# Side-chain replacements in a minibinder against a Mesorhizobium XRE family regulator

## The starting design and its pose

The starting design was an 89-residue, four-helix minibinder directed at an XRE family transcriptional regulator from an unclassified Mesorhizobium. The target sequence may represent one domain of that protein. Binding was never measured: all structures and outcomes here were computed.

Target sequence: MQSTDIIDTVNAVLRSTRTRQRELAEFCRVTQGHVSKVLSRKVPPSAGLEADLADWLVKADSTATASGSELEEAMSRLRNAPEEHRMHILHILNNLSALV

Starting binder sequence: SEEIKNDIRFILKEFGERLKKPKKNPNPLLGLFLAKRELRRFGEVFGLEKKVEKKLEKAEKKAENPDEAVEEIIKIYKEFKKEIEKILN

Computed backbone of the complex, before any changes:
């Protein structure tokens, strides 16, 4: 299928949840008229608006649970690991690069 | 070393659970958006952003609908997980 974008997704979620564009505009801190133009593809979203739309979609997900800070901490530890510990990470990355 | 390996195992477990949630979503487009988001976050942890984008593009082209695309994304994750687990042992 063709690649879907965030505008298609937002329109589908607004329709399925019967959410008014005004409510989405309040969340994104923009005018309802601007949201309307973006959702009808008359104006492209700014990077900031695109991020707000993504955040709104995450919050619209009824299956969402509070993300545990443990995952964020583990990811941060791995990213910031001392060089001798990071040799293991680099080995993993080299092997993953062999996956085409 | 063992601490890093345990962090990687935990990260793999958590992303595995997070990728199950988009498959259960009654809105197929939202499910696809969330699955792509999770795989991208996973890729950022390991510096695999370019490879993830290439595989996401292929997954969407191969799929006939959003639910099939999500299944392809789960397969991509399982391939990454399998290779990482081989290295951890």
């Amino acid at each position: 299928m063709q690649s879907t974008d965030i505008i298609d997704t937002v329109n589908a979620v607004l329709r399925s949840t019967r959410t008014r564009q005004r409510e989405l505009a309040e969340f994104c801190r923009v005018t309802q008229g601007h949201v309307s133009k973006v959702l009808s593809r008359k104006v492209p979203p700014s990077a900031g608006l695109e991020a707000d739309l993504a955040d709104w979609l995450v919050k619209a997900d009824s299956t969402a649970t509070a993300s545990g800070s443990e995952l964020e901490e583990a990811m941060s530890r791995l990213r910031n690991a001392p060089e001798e510990h990071r040799m293991h990470i680099l080995h993993i990355l080299n092997n993953l690069s062999a996956l085409v | 070393s063992e601490e890093i390996k345990n962090d990687i195992r935990f990260i793999l477990k958590e992303f595995g659970e997070r990728l199950k949630k988009p498959k259960k979503n009654p809105n197929p487009l939202l499910g696809l958006f969330l699955a792509k988001r999770e795989l991208r976050r996973f890729g950022e942890v390991f510096g695999l952003e370019k490879k993830v984008e290439k595989k996401l593009e292929k997954a969407e082209k191969k799929a006939e609908n959003p639910d099939e695309a999500v299944e392809e994304i789960i397969k991509i994750y399982k391939e990454f997980k399998k290779e990482i687990e081989k290295i951890l042992n």

Binder helix 1 lay along target Leu71, Ala74, Met75 and Leu78. Helix 2 set Leu30, Phe33 and Leu34 against a surface that included target Thr9, Val13, Leu57 and Val58. The end of helix 3 hydrogen-bonded to the target's N-terminus, while the start of that helix joined helix 4 in contacting the target's C-terminal helix.

Each step applied several binder replacements together and was compared with the incumbent, the best design up to that point. A variant was carried forward only if it ranked higher.

## Helix 1 and the loop that follows it

Step 1 combined Ile4→Tyr + Lys5→Gln + Arg41→Phe. Ile4 had packed against target Ala81, His85 and Ile89, Lys5 had grazed target His88, and Arg41 had formed a salt bridge with target Glu72. The variant was predicted to bind less well. Tyr4 reached target Leu78 and His88, and Phe41 met target Met75, but this new packing may not have repaid the lost salt bridge.

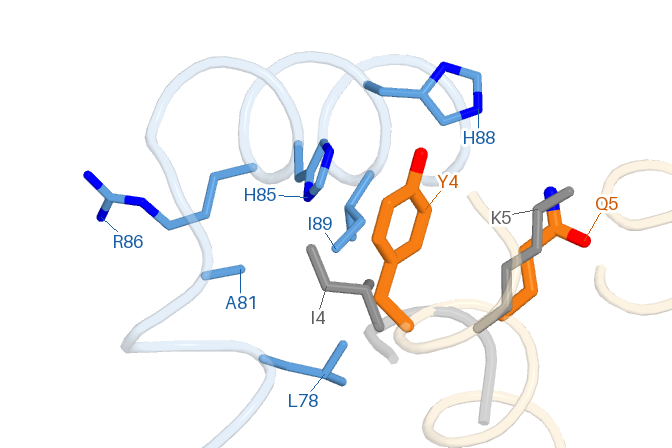
Ile4→Tyr + Lys5→Gln near target Leu78, His85, His88 and Ile89, with old side chains in gray, new ones in orange and target residues in blue. Dashes in these pictures mark polar contacts in a single prediction; the description keeps to bonds found in a majority of the models.

Step 2 made Asp7→Trp + Asn27→Val + Leu88→Thr. Asp7 had paired with target Arg77, loop residue Asn27 had hydrogen-bonded to target Ser16, and Leu88 had brushed target Ile92. Predicted affinity held steady, and the incumbent stayed. Trp7 packed against target Arg77 and Leu78, and Val27 against target Ala12 and Val13, so nonpolar contact plausibly offset the polar bonds given up.

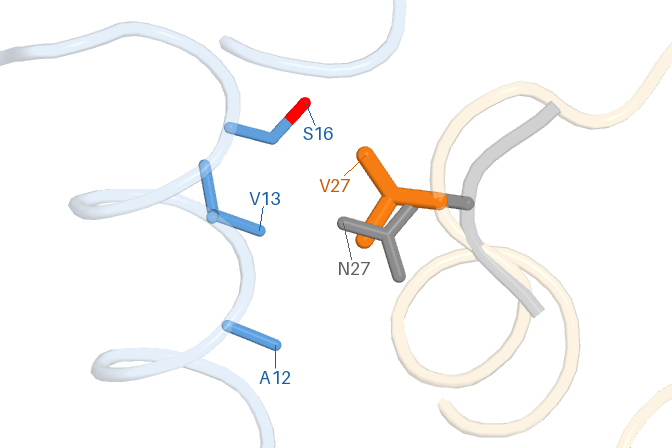
Asn27→Val beside target Ala12, Val13 and Ser16.

## Helices 2 and 3 and the target's termini

Step 3 introduced Leu48→Trp + Ala63→Arg + Glu64→Arg. Leu48 had rested on target Leu96, the Ala63 backbone had hydrogen-bonded to that of target Met1, and Glu64 had skimmed the same residue. The computed result was a deterioration in binding. Trp48 shifted to target Leu93 and Ser97, and Arg63 lost the backbone bond. Placing arginines beside a positively charged N-terminus may also have been unfavorable.

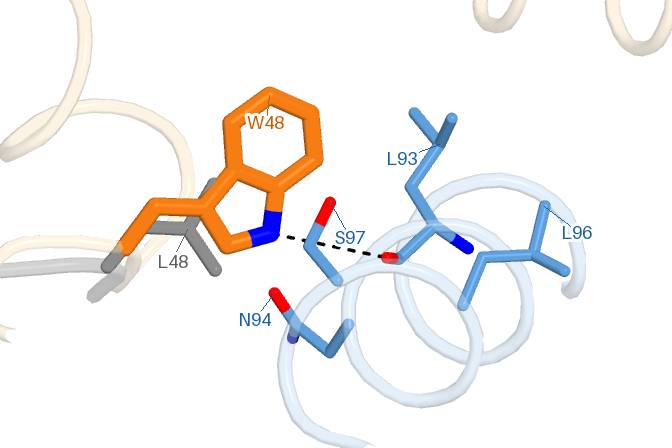
Leu48→Trp with target Leu93, Asn94, Leu96 and Ser97.

Step 4 tested Arg37→Trp + Ala63→Phe + Asn65→Val. Arg37 had lain against target Val58, while Ala63 made its backbone bond and Asn65 a faint contact with target Met1. With these applied, modelled binding was reduced. Trp37 found no new partner, and both loop positions let go of the target. This loop may accommodate large side chains poorly at position 63.

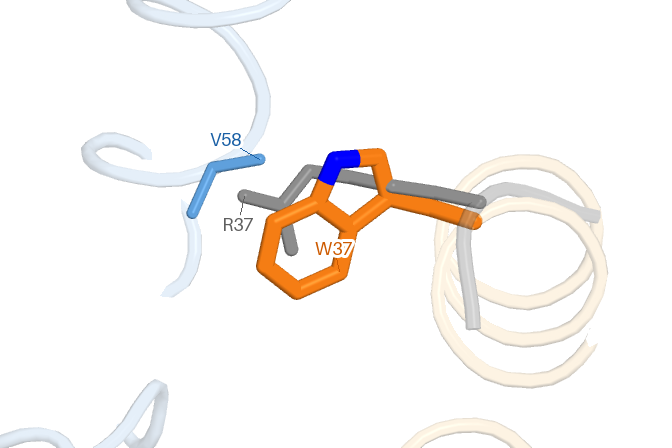
Arg37→Trp next to target Val58.

Step 5 comprised Ile11→Leu + Leu30→Phe + Lys36→Glu + Glu60→His. Ile11 had contacted target Leu71, Ala74, Met75 and Leu78, and Leu30 had contacted target Val13, Leu57 and Asp61. Lys36 and Glu60 had both hydrogen-bonded to the backbone of target Thr4, with Glu60 also holding target Met1 and Ser3. The variant was expected to bind far worse. It could not be placed reliably on the target, and with several patches altered at once, the cause remained unresolved.

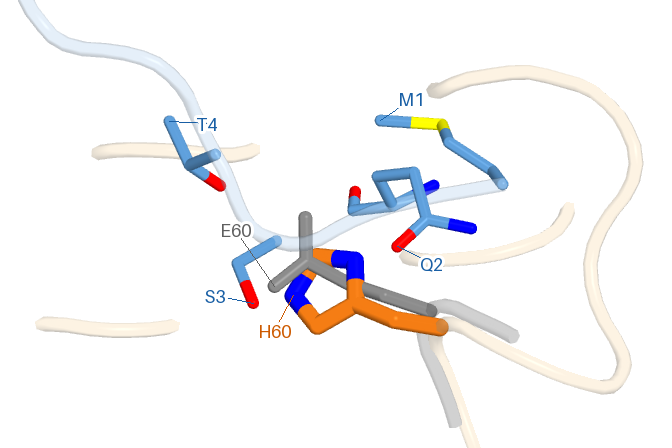
Glu60→His at target Met1, Gln2, Ser3 and Thr4.

Step 6 applied Leu29→Glu + Lys51→Glu + Ile87→Ala. Leu29 had packed against target Thr4, Thr9 and Ala12. Lys51 had hydrogen-bonded to the backbone of target Leu96, Ser97 and Leu99, and Ile87 had touched target Ile92 and Asn95. Computed affinity declined. Glu29 kept only target Ala12, Glu51 met target Ser97 and Val100, and Ala87 lost target Asn95. Reduced packing was a possible cause, but this step could not separate the replacements.

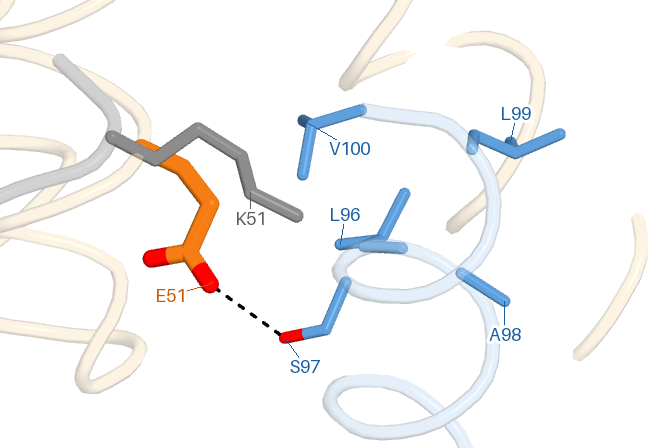
Lys51→Glu beside target Leu96, Ser97, Leu99 and Val100.

Step 7 brought together Asn6→Arg + Lys21→Arg + Leu29→Glu + Pro66→Ile. Asn6 had no stable partner, Lys21 had hydrogen-bonded to target Thr65, Leu29 sat as before, and Pro66, in helix 4, had touched target Met1. The prediction was that binding improved, and this variant became the incumbent. Arg21 and Ile66 kept their predecessors' partners, Glu29 packed against target Thr9 and Ala12, and Asn27 gained a bond to the target Ala12 backbone. These modest shifts did not clearly explain the gain, although glutamate was evidently acceptable at position 29.

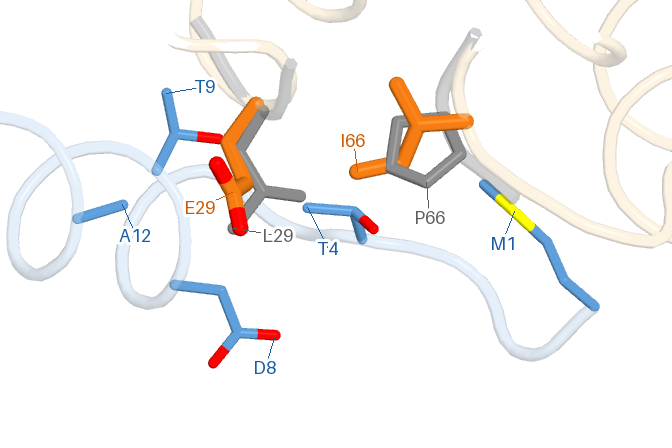
Leu29→Glu + Pro66→Ile with target Met1, Thr4, Thr9 and Ala12.

Step 8 made Gly47→Lys + Leu48→Ile + Glu64→Gln + Ile66→Arg. Gly47 and Leu48 had been in marginal contact with target Asn94, Glu64 had skimmed target Met1, and Ile66 had packed against it. Modelled binding was sharply reduced. Arg66 only grazed that methionine, Ile48 left the target, and hydrogen bonds from binder Arg21, Lys36 and Glu60 disappeared. The grip on the N-terminus seemed to loosen, and removing a loop glycine may have added strain.

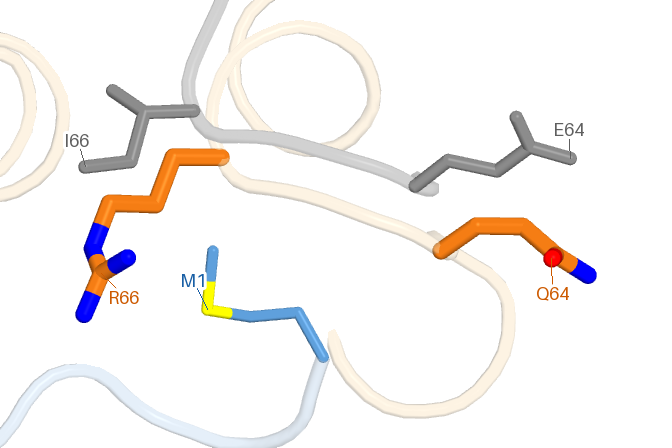
Ile66→Arg + Glu64→Gln around target Met1.

## The hydrophobic faces and their margins

Step 9 tested Phe15→Tyr + Lys55→Arg + Ala63→Gly. Phe15 had packed against target Leu71 and Met75, while Lys55 and Ala63 had hydrogen-bonded to the backbone of target Val100 and Met1, respectively. The variant was predicted to bind much worse, and no dependable complex emerged. A hydroxyl in a nonpolar patch or a more flexible loop could each have contributed.

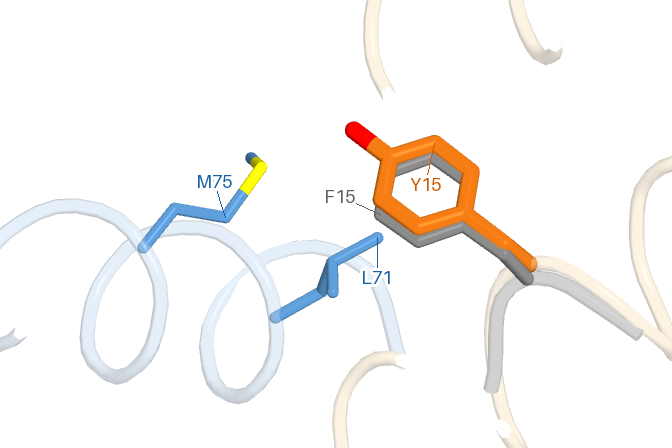
Phe15→Tyr facing target Leu71 and Met75.

Step 10 combined Phe15→Val + Leu30→Phe + Arg37→Lys + Gly47→Asp. Besides the Phe15 contacts, this involved Leu30 on target Val13 and Leu57, Arg37 on target Val58, and Gly47 near target Asn94. Expected affinity fell steeply, again without a trustworthy pose. Every variant that had lost its pose had altered Phe15 or Leu30, which suggested that both sites needed a close fit.

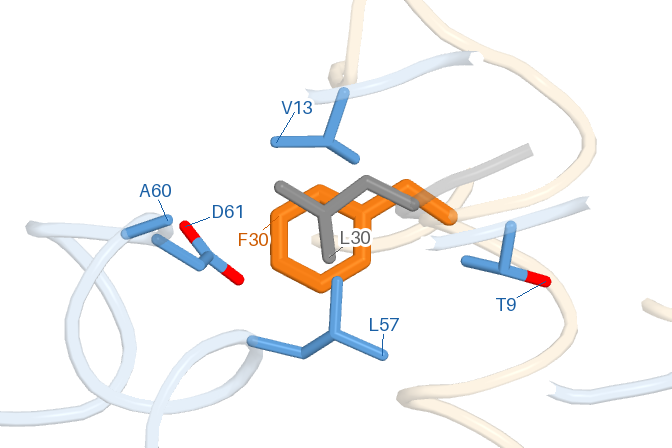
Leu30→Phe among target Thr9, Val13, Leu57, Ala60 and Asp61.

Step 11 introduced Asn27→Ile + Lys51→Glu + Leu56→Ile. Asn27 had hydrogen-bonded to target Ala12 and Ser16, Lys51 now lay only loosely against the target's C-terminal helix, and Leu56 had no lasting contact. The computed outcome was better binding, and the variant became the incumbent. Ile27 packed against target Val13 and Ser16, and binder Leu30 added target Ala60, while Glu51 merely brushed target Ser97. As with valine in step 2, a branched nonpolar residue appeared to suit position 27. Both glutamates from step 6 had now featured in gains, leaving Ile87→Ala the main suspect there, although the backgrounds differed.

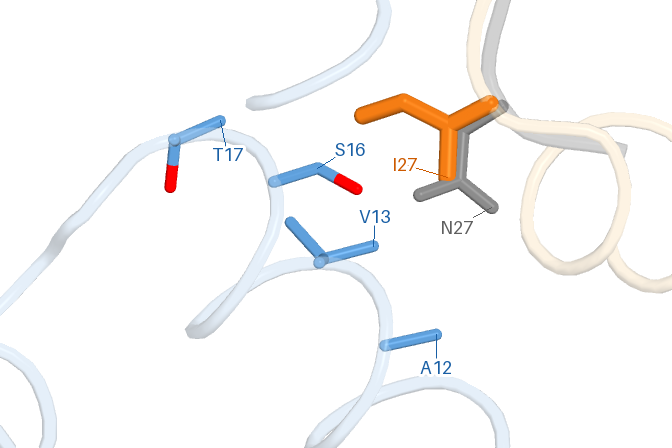
Asn27→Ile beside target Ala12, Val13, Ser16 and Thr17.

Step 12 comprised Ile4→Val + Leu32→Met + Phe46→Tyr + Lys55→His. Ile4 had packed against target His85, Phe46 against target Leu93 and Lys55 against target Val100, while Leu32 had grazed target Met1 and Thr4. With these applied, predicted binding was greatly reduced. Val4 kept its partner, but Met32 lost contact, His55 loosened, and Tyr46 moved to target Leu78 and Ile89. The added hydroxyl may have disturbed this nonpolar region.

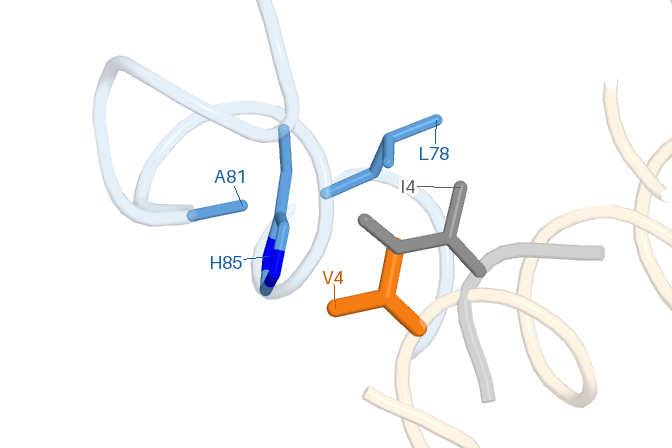
Ile4→Val near target Leu78, Ala81 and His85.

Step 13 applied Phe33→Leu + Phe46→Leu + Ile66→Thr + Ile84→Leu. Phe33 had spanned target Ile6, Thr9, Ala54 and Leu57, and the others had contacted target Leu93, Met1 and Leu96, respectively. In the model, the variant bound far worse. Leu33 no longer reached target Ala54 or Leu57, Leu46 and Thr66 made only glancing contact, and Leu84 switched to target Leu93. The smaller side chains probably left hydrophobic space unfilled.

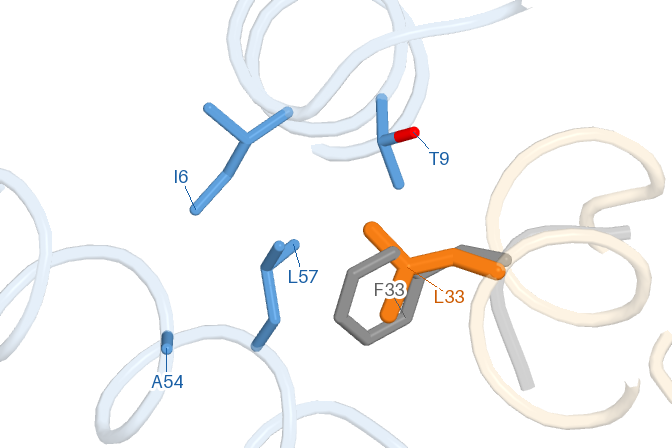
Phe33→Leu with target Ile6, Thr9, Ala54 and Leu57.

## Contacts with the target's chain ends and central loop

Step 14 made Lys61→Glu + Asn65→Ser + Glu83→Lys. The Lys61 backbone had hydrogen-bonded to target Met1, Asn65 had brushed that residue, and Glu83 had packed against target Leu99. Computed affinity was essentially unchanged, so the incumbent remained. All these contacts persisted, probably because neither a backbone bond nor packing by a side chain's carbon stem depends much on charge.

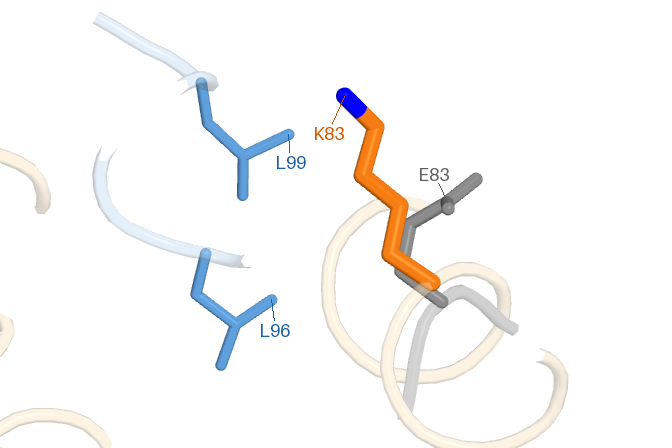
Glu83→Lys beside target Leu96 and Leu99.

Step 15 tested Arg21→Ala + Glu29→Met + Leu32→Met + Glu60→Asp. Arg21 had hydrogen-bonded to target Thr65, Glu29 had rested on target Thr9 and Ala12, and Leu32 had skirted the N-terminus, where Glu60 bonded to target Met1, Ser3 and Thr4. The prediction was weaker binding. Both methionines added packing, but Ala21 lost contact and Asp60 kept only the backbone bond to target Met1. Aspartate, one methylene shorter, was presumably unable to reach the other partners.

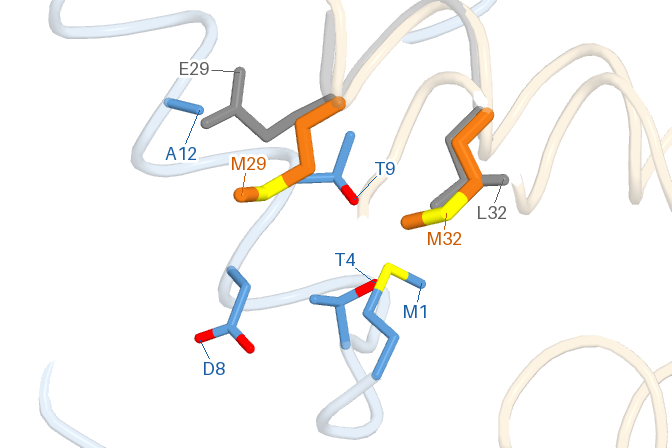
Glu29→Met + Leu32→Met with target Met1, Thr4, Asp8, Thr9 and Ala12.

Step 16 combined Pro22→Ala + Asn65→Ser + Asp67→Glu. Of these, only Asn65 had touched the target, faintly, at Met1. With these applied, expected binding was enhanced, and the variant became the incumbent. No new contact accounted for this, and Arg21 even lost its hydrogen bond to target Thr65. Alanine and glutamate favor helices more than proline and aspartate do, so the binder's own fold may have benefited.

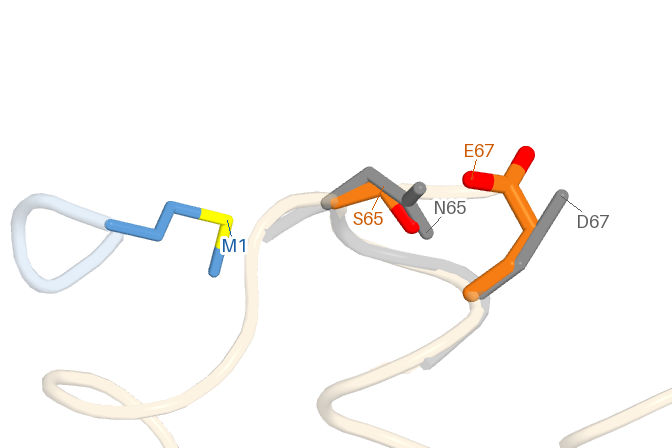
Asn65→Ser + Asp67→Glu near target Met1.

Step 17 introduced Lys61→Glu + Val70→Ile + Glu83→Lys. Lys61 still bonded to target Met1 through its backbone, Val70 had no regular partner, and Glu83 lay against target Leu96 and Leu99. The variant was predicted to bind about equally and was not retained. Lys83 additionally reached target Val100, but the charge reversals again appeared to matter little.

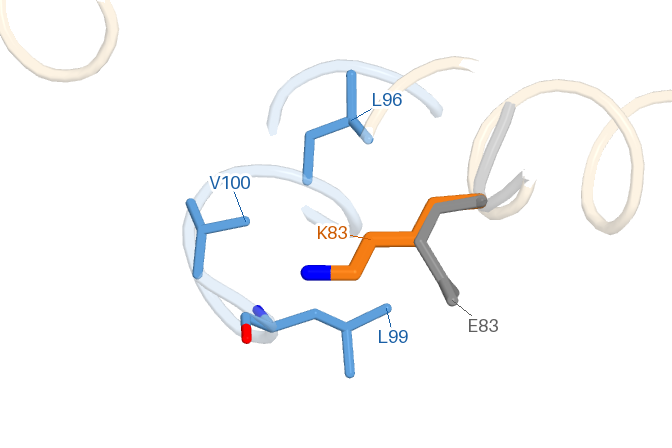
Glu83→Lys with target Leu96, Leu99 and Val100.

Step 18 applied Arg18→Thr + Arg21→Thr + Glu60→Tyr. Arg18 had packed against target Leu71 and Arg21 against target Thr63 and Thr65, while Glu60 held the N-terminus. Modelled affinity declined. Thr18 lost contact and Thr21 kept only target Thr63, consistent with insufficient reach. Tyr60 packed along target Met1, Gln2 and Ser3 and bonded to Thr4, but gave up the hydrogen bond to Ser3.

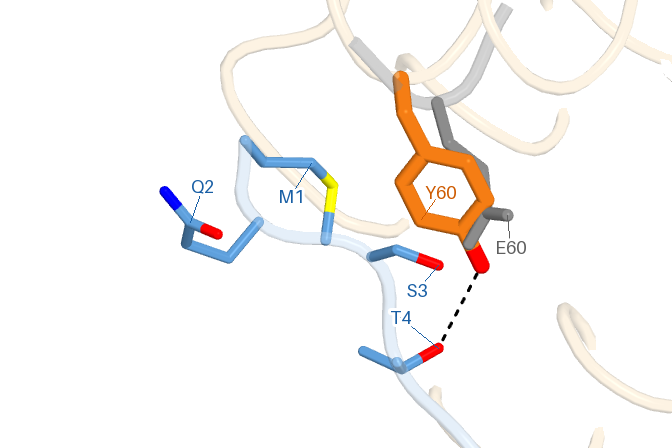
Glu60→Tyr along target Met1, Gln2, Ser3 and Thr4.

Step 19 made Glu14→Val + Asn25→Leu + Glu83→Phe. Glu14 had touched target Leu71, Asn25 had hydrogen-bonded to target Asp61, and Glu83 had contacted target Leu96 and Leu99. The computed result was a large deterioration in binding. Leu25 could not make the hydrogen bond, and Phe83 kept only target Leu96. Val14 still met target Leu71, but binder Phe10 and Arg18 lost it, suggesting that helix 1 had shifted.

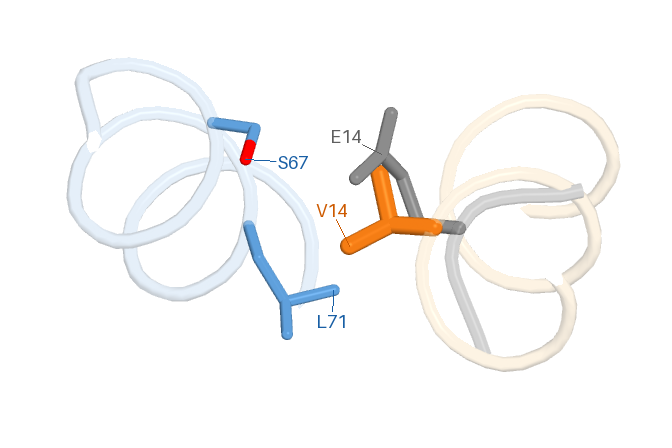
Glu14→Val near target Ser67 and Leu71.

## The resulting design

The best design overall came from step 16 and carried the replacements of steps 7, 11 and 16. It was predicted to bind far better than the starting design, with a confidently modelled interface.

Final binder sequence: SEEIKRDIRFILKEFGERLKRAKKNPIPELGLFLAKRELRRFGEVFGLEKEVEKKIEKAEKKAESIEEAVEEIIKIYKEFKKEIEKILN

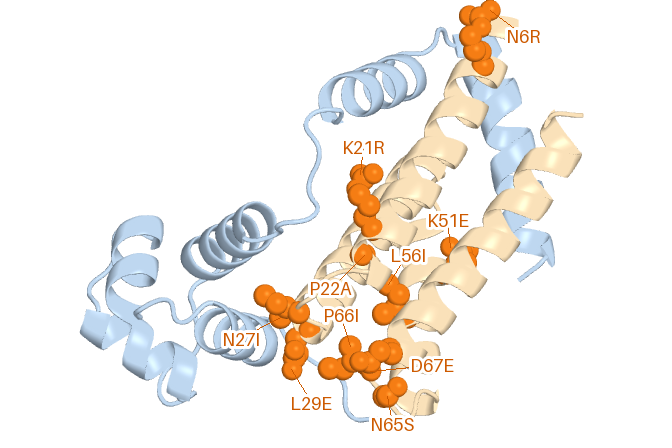
The final complex, with the target in pale blue, the binder in pale orange and side chains that differ from the start as orange spheres.

## What the target asks of a binder

No replacement was tested alone, so these preferences remain inferences. The predictions favored keeping the binder's hydrophobic contacts: Ile11 and Phe15 on target Leu71 and Met75, Leu30 and Phe33 around target Leu57, and Phe46, Ile84 and Ile87 on the target's C-terminal helix. They also favored isoleucine at binder position 27, against target Val13, and at 66, against target Met1.

Among polar and charged positions, the favored designs kept Glu60 at the target's N-terminus, Asn25 at target Asp61, Arg41 at target Glu72, and long side chains at binder positions 18 and 21. Either charge was tolerated at binder positions 61 and 83, and helix-forming residues away from the interface may have helped.

The predictions argued against shrinking the phenylalanines at binder positions 15, 33 and 46, adding a hydroxyl at 15 or 46, enlarging Leu30, shortening Glu60, or replacing Ala63 with a bulky residue or glycine.